Designing a nanobody against poly(3-hydroxyalkanoate) depolymerase

The target is poly(3-hydroxyalkanoate) depolymerase from Chitinophaga solisilvae.

Target sequence: MKSEIIHLITQILIEIIPDLADADIDPNESFVKLGANSVDRGELIALTIERLDLNIFPTELASAQTVNELADLIEEKG

Starting nanobody, numbered sequentially along the chain: DVQLQASGGGSVQAGGSLRLSCVASQNIFSRDIVGWYRQVPGSQRERVALIAGKMILYAGSVEGRFTISRDNAKNSIYLQMNNLKPEDSAVYYCRAFRRNDYWGQGTQVTVSS

Computed backbone of the complex, before any changes:
């Protein structure tokens, strides 16, 4: 289950930062090191909630620093 | 208890088409992550197609040839498989998961060259 959520988040992140399409994205690498600024991270959270039809407020996901952490929070709270 | 019933498999020649169906005994497809997986003997089960909320994802090997769809009124998901290749031969399983993990029993697809 978590691996599927990671895959979905990764596809959304590539939409936001297309240069990542050519990289092997480590789900444990920080968003900052992947090149995501605070606006990108806010967009990632918002799009993830909207596209996955999650019943989660953005503030509940704001602490995630990596794709893996975001997937953990979604699995826990979703 | 929730049950998933997969059907629509069979034997076809390469280039042919099949449409798989998966019917749930309860209305679970509207809120879960749902999809199709396939397994060749001796290999791990691989993801073929998913519907997750508004997102639809395909394995690269099937993109452009396969189409997943959902009909919530019929408690069903489908996999339209076009331009089939011998490497698509596998047992295909439907799955619905989020809080619980439900699998169908599988339906065999055999594509001959």
């Amino acid at each position: 289950m978590k691996s599927e959520i990671i895959h979905l988040i990764t596809q959304i992140l590539i939409e936001i930062i297309p240069d990542l399409a050519d990289a092997d994205i480590d789900p444990n690498e920080s968003f900052v090191k992947l090149g995501a600024n605070s606006v990108d991270r806010g967009e990632l959270i918002a799009l993830t909630i909207e596209r996955l039809d999650l019943n989660i407020f953005p503030t509940e996901l704001a602490s995630a620093q990596t794709v893996n952490e975001l997937a953990d929070l979604i699995e826990e709270k979703g | 208890d929730v049950q998933l019933q997969a059907s629509g498999g069979g034997s076809v020649q390469a280039g042919g088409s099949l449409r798989l169906s998966c019917v749930a005994s309860q209305n679970i497809f509207s809120r879960d992550i749902v999809g199709w997986y396939r397994q060749v003997p001796g290999s791990q089960r691989e993801r073929v197609a998913l519907i997750a909320g508004k997102m639809i994802l395909y394995a690269g090997s099937v993109e452009g040839r396969f189409t997943i769809s959902r009909d919530n009124a019929k408690n069903s998901i489908y996999l339209q498989m076009n331009n089939l290749k011998p490497e698509d031969s596998a047992v295909y399983y439907c799955r619905a998961f989020r809080r619980n993990d439900y699998w169908g029993q599988g339906t065999q697809v055999t594509v001959s060259s």

All structures here are predicted, and every binding outcome is computed from them rather than measured.

1. What does A52L in the binder's CDR2 do? Predicted binding is weaker, so the starting design remains the baseline, the design on which the next mutant is built. Leucine replaces a methyl group with a larger, branched side chain. Neither version is placed reliably on the target, so contacts cannot explain the loss.

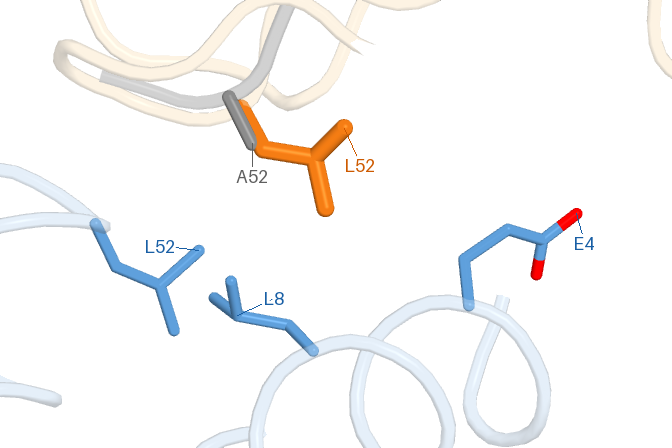
A52L is shown near target E4, L8 and L52, with the old side chain gray, the new one orange and target residues blue. Each close-up shows one of several predicted models, with close polar atoms joined by dashes; the text counts only contacts that most of the models share.

2. How does G53F, one position along in CDR2, fare? It is a predicted loss and is dropped. The mutation adds an aromatic ring and removes glycine's backbone freedom, but with no dependable model of either complex, the cause stays open.

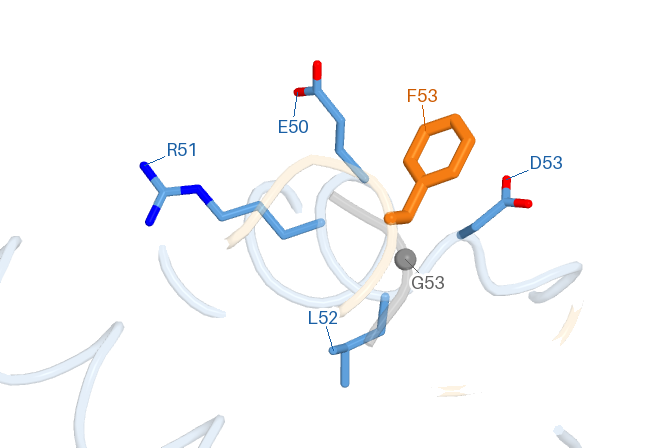
G53F is shown with target E50, R51, L52 and D53.

3. What happens with I33F in CDR1? The mutant is expected to be a stronger binder and becomes the baseline. The nanobody now has a well-defined position on the target, with its F33 lying against target L8 and L52. The broad ring probably covers these two hydrophobic helix residues better than isoleucine can.

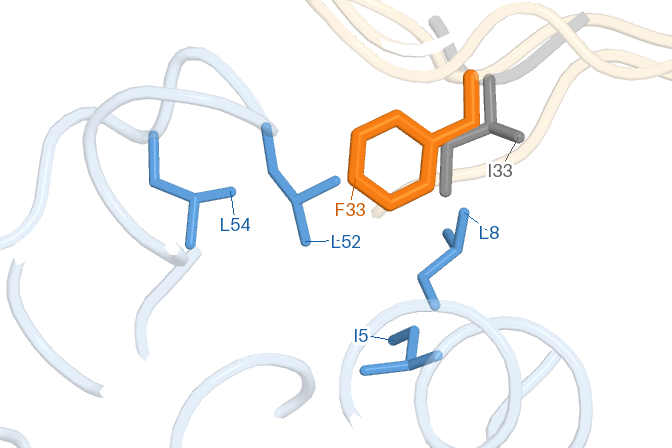
I33F is shown with target I5, L8, L52 and L54.

4. What comes of combining K54G in CDR2 with F97P and D101E in CDR3? The result is a large predicted loss, and none is kept. In the baseline, binder K54 forms salt bridges with target E50 and D53 and hydrogen bonds with the backbone of E50 and R51. Binder F97 rests on target M1 and E4, and binder D101 on M1. The mutant has no reliable placement. Losing the positive charge or the ring could be responsible, but the three effects cannot be separated.

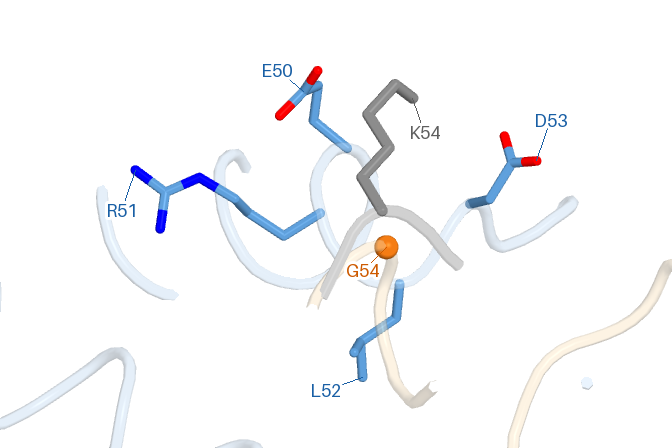
K54G is laid onto the baseline's pose beside target E50, R51, L52 and D53.

5. Does R99G in CDR3 make a difference? Predicted binding is about the same, and the baseline stands. Binder R99 only grazes target M1, K77 and G78, and glycine still brushes M1. Binder R98 gains a hydrogen bond to the backbone of target D53, without a clear net benefit. The long side chain at 99 seems to contribute little.

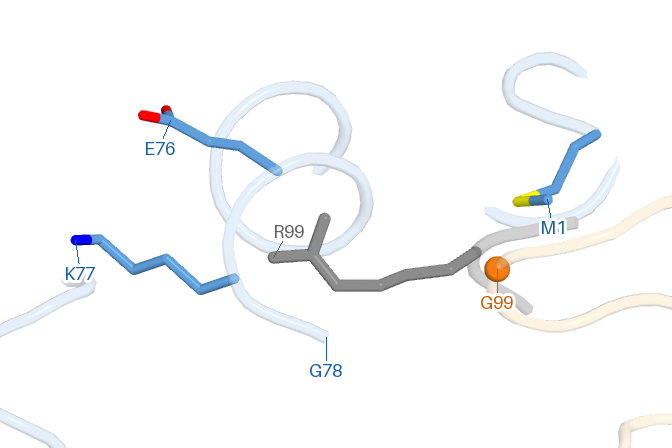
R99G is shown with target M1, E76, K77 and G78.

6. What is the effect of M55F in CDR2? This mutant is expected to be a weaker binder, so methionine stays. Binder M55 nestles among target L8, I12, R51 and L52, whereas the phenylalanine version cannot be positioned with confidence. Both residues are hydrophobic, which suggests a problem of shape: a flexible chain may fit where a rigid ring does not.

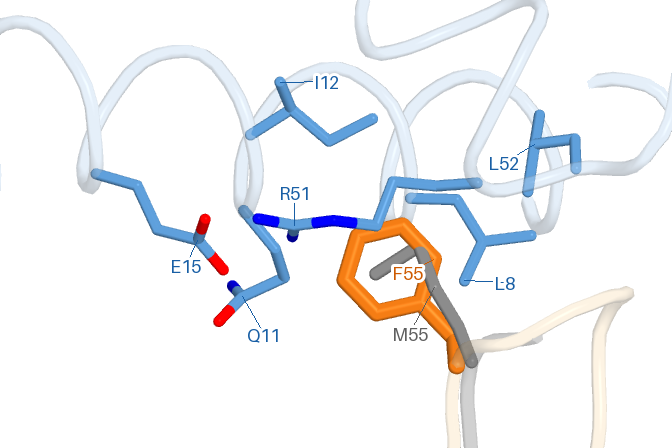
M55F is shown with target L8, Q11, I12, E15, R51 and L52.

7. How do G53P and L57T in CDR2 fare together with R99K in CDR3? They bring a predicted gain, and all three enter the baseline. Binder P53 sits against target L52 and D53, which glycine only skims. Binder T57 trades leucine's contact with target L8 for a hydrogen bond to H7 and contact with Q11, while binder K99 makes no lasting contact. Elsewhere, binder R98 gains hydrogen bonds to the backbone of target L52 and D53, and binder M55 exchanges target L52 for Q11. Binder K54 loses its salt bridge to target D53 and its bond to the E50 backbone. Closer packing at 53 and a hydroxyl at 57 are plausible causes, though neither is tested alone.

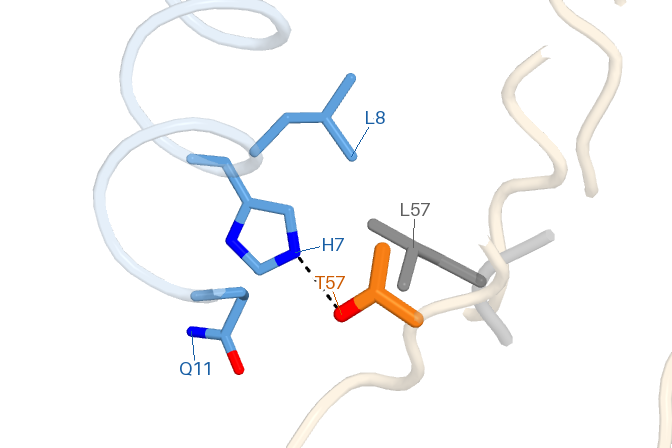
L57T is shown with target H7, L8 and Q11.

8. What if that CDR2 proline becomes glutamine, in P53Q? Predicted binding is weaker, and proline is retained. Binder Q53 still contacts target L52 and D53, but binder F33 loses touch with target L8. Proline's rigid ring may hold the loop in a shape that supports packing nearby.

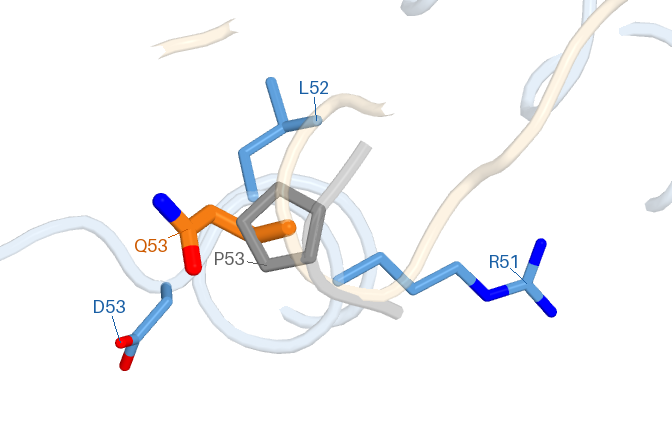
P53Q is shown with target R51, L52 and D53.

9. What follows from F33I, K54W and R95K, one in each CDR? Predicted binding is much weaker, and the baseline is unchanged. Beforehand, binder F33 covers target L8 and L52, binder K54 lies along target E50 and R51, and binder R95 forms a salt bridge with target E4. Afterwards, no convincing complex emerges. The set undoes the earlier gain at 33, removes a charge beside acidic residues and shortens the partner of target E4, and any of these could contribute.

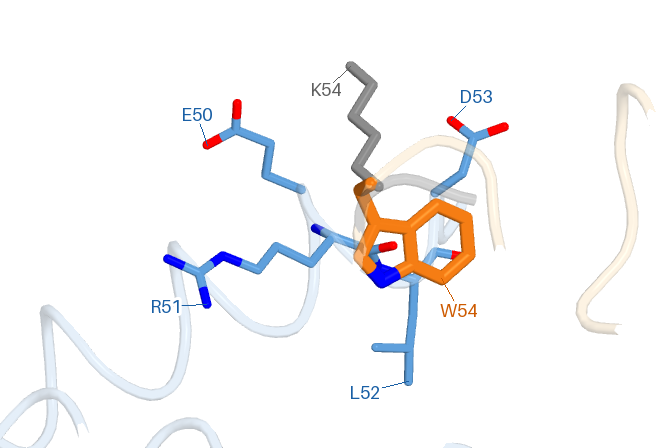
K54W is laid onto the baseline's pose beside target E50, R51, L52 and D53.

10. How does F97L in CDR3 compare with the baseline? Predicted binding is essentially unchanged, and the mutation is not adopted. Leucine contacts target M1 and E4 just as phenylalanine does. Binder F33 picks up target M1, while binder R98 loses its hydrogen bonds to the backbone of target L52 and D53. A hydrophobic side chain at 97 appears to serve without being aromatic.

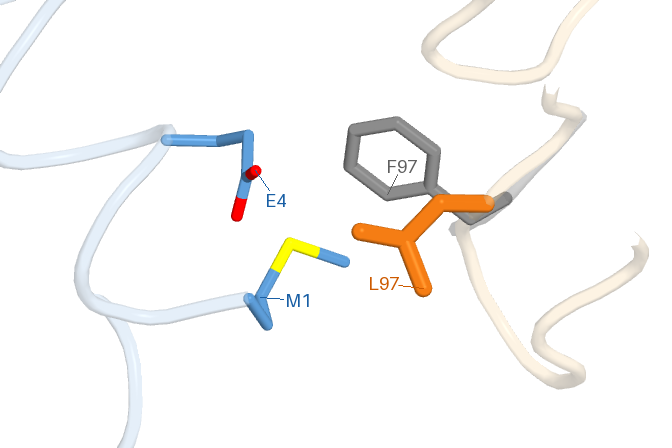
F97L is shown with target M1 and E4.

11. What do F33W, A52M and F97N do across the three CDRs? The mutant is expected to be a far weaker binder and is set aside. In the baseline, binder F33 and A52 both touch target L8, F33 also meets target L52, and binder F97 covers target M1 and E4. The mutant's placement is uncertain. Two enlarged side chains may crowd target L8, or polar asparagine may suit M1 poorly, but no single mutation can be blamed.

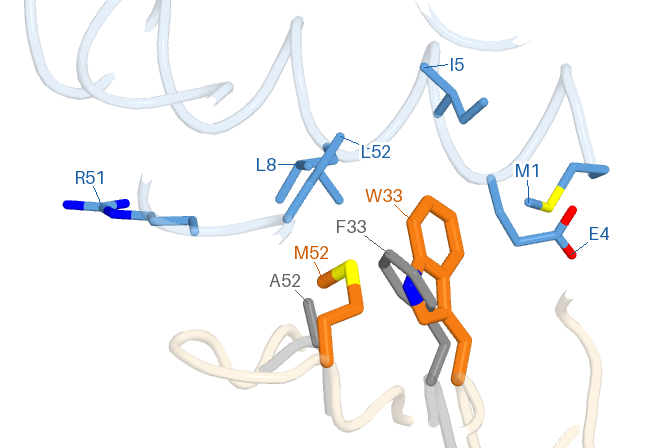
F33W and A52M are shown with target M1, E4, I5, L8, R51 and L52.

12. What about A52P in CDR2? This is a predicted gain, and it is carried forward. Where alanine touches only target L8, proline reaches target R51 and L52 as well. Binder L50 adds contact with target H7, and binder K54 and R98 with target D53, although binder M55 loses target L8, Q11 and I12. A compact ring may fill this space and stiffen the loop in a way that leucine, tried in the starting design, does not.

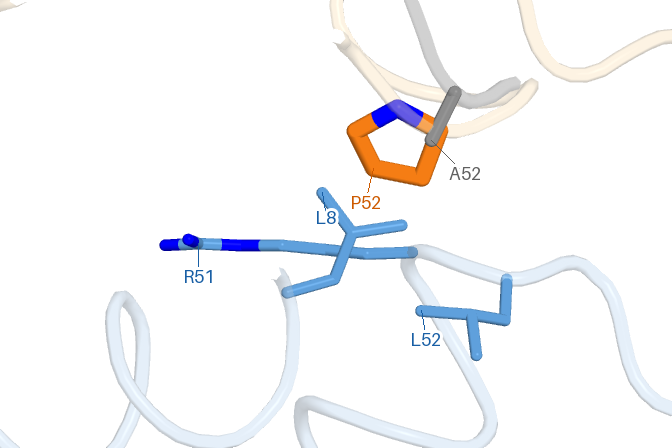
A52P is shown with target L8, R51 and L52.

13. How does the design respond to L50S in CDR2? A large predicted loss follows, so leucine stays. Binder L50 lies across E4, H7 and L8 on one face of a target helix, and the serine mutant has no trustworthy docked position. A small polar side chain probably leaves that surface poorly covered.

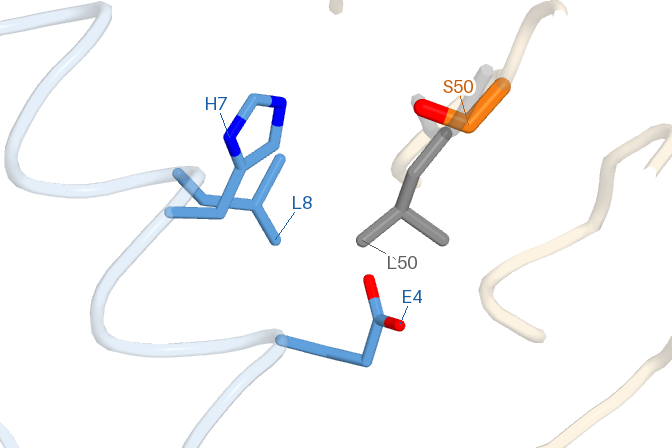
L50S is shown with target E4, H7 and L8.

14. What does reversing a CDR2 charge with K54E do? Predicted binding is far weaker, and lysine is kept. Binder K54 contacts target E50, R51 and D53 and shares a backbone hydrogen bond with R51. With glutamate, the complex is no longer modelled reliably. Repulsion from the acidic E50 and D53 is a likely reason, and this single mutation shows that position 54 matters in its own right.

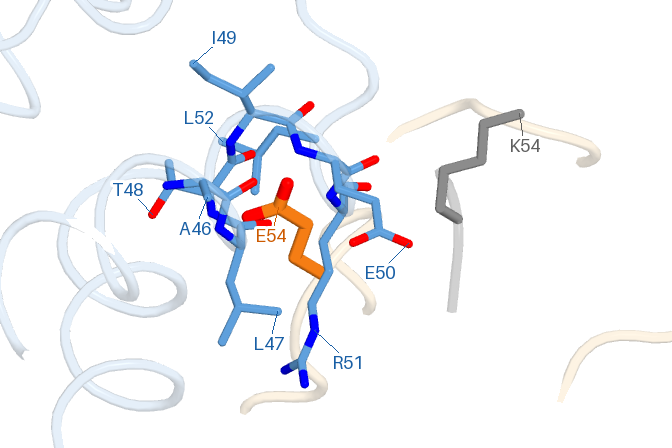
K54E is laid onto the baseline's pose beside the target stretch from A46 to L52.

15. What is the result of V34P in CDR1? The mutant is expected to be a stronger binder and takes over as the baseline. Neither valine nor proline keeps in contact with the target. Elsewhere, binder framework residue Y37 gains contact with target E4, and binder M55 regains target L8 and I12. Binder L50 gives up target E4 and H7, and binder P52 gives up target R51. The effect seems indirect, perhaps through the backbone shape next to binder F33.

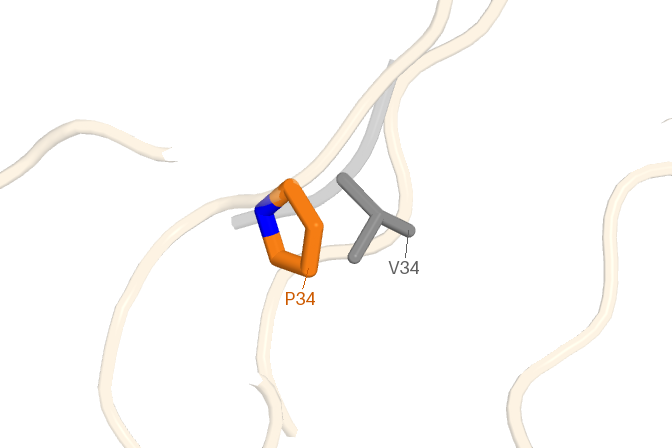
V34P is shown with no target residue close enough to be drawn.

16. How does R95N in CDR3 fare? It gives a large predicted loss and is discarded. Binder R95 forms a salt bridge with target E4, whereas the shorter, neutral asparagine makes no persistent contact. Binder Y37 also loses target E4, binder D101 loses target M1, and binder R98 loses its hydrogen bond to the backbone of target D53. The charge pair may anchor this whole part of the interface.

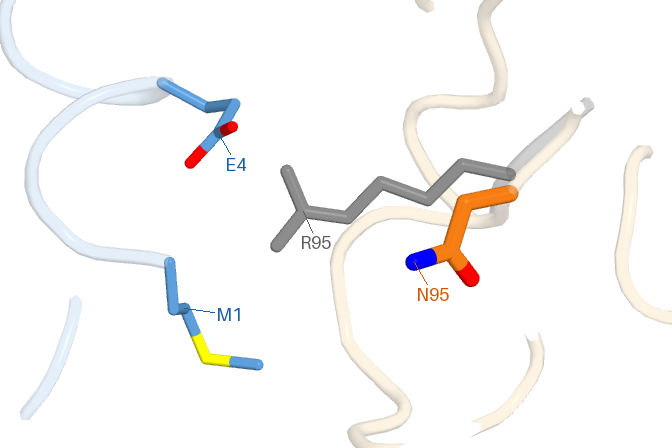
R95N is shown with target M1 and E4.

The best design overall is mutant 15, which carries I33F, V34P, A52P, G53P, L57T and R99K. Its predicted binding is far stronger than that of the start, and its interface is modelled with confidence.

Its sequence: DVQLQASGGGSVQAGGSLRLSCVASQNIFSRDFPGWYRQVPGSQRERVALIPPKMITYAGSVEGRFTISRDNAKNSIYLQMNNLKPEDSAVYYCRAFRKNDYWGQGTQVTVSS

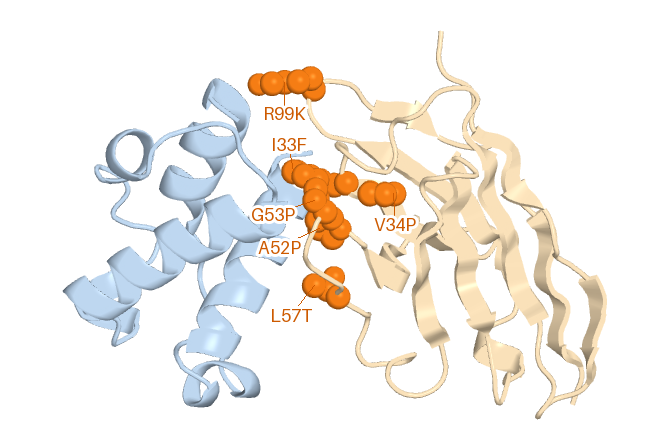
The final complex is shown with the target pale blue, the binder pale orange and the side chains that differ from the start as orange spheres.

Against this target, the predictions favor close-fitting hydrophobic cover for target L8, I12 and L52, supplied by binder F33, L50, P52, P53 and M55. Shape appears to matter: an aromatic ring suits 33, leucine suits 50, compact prolines suit 52 and 53, and flexible methionine suits 55. Binder P34 helps without steady contact, and either phenylalanine or leucine serves at 97, over target M1 and E4.

Around that patch, the predictions favor positive side chains facing acidic ones, above all binder K54 by target E50 and binder R95 by target E4. In the final model, binder Y37 and R47 also engage target E4, binder R47 and T57 form hydrogen bonds to target H7, and binder R98 bonds to the backbone of target D53 and G78, though none of these is tested alone. Binder position 99 seems tolerant. The changes to avoid are a negative charge at 54, a short neutral residue at 95, a small polar one at 50, and replacing the proline at 53 with glutamine or the methionine at 55 with phenylalanine.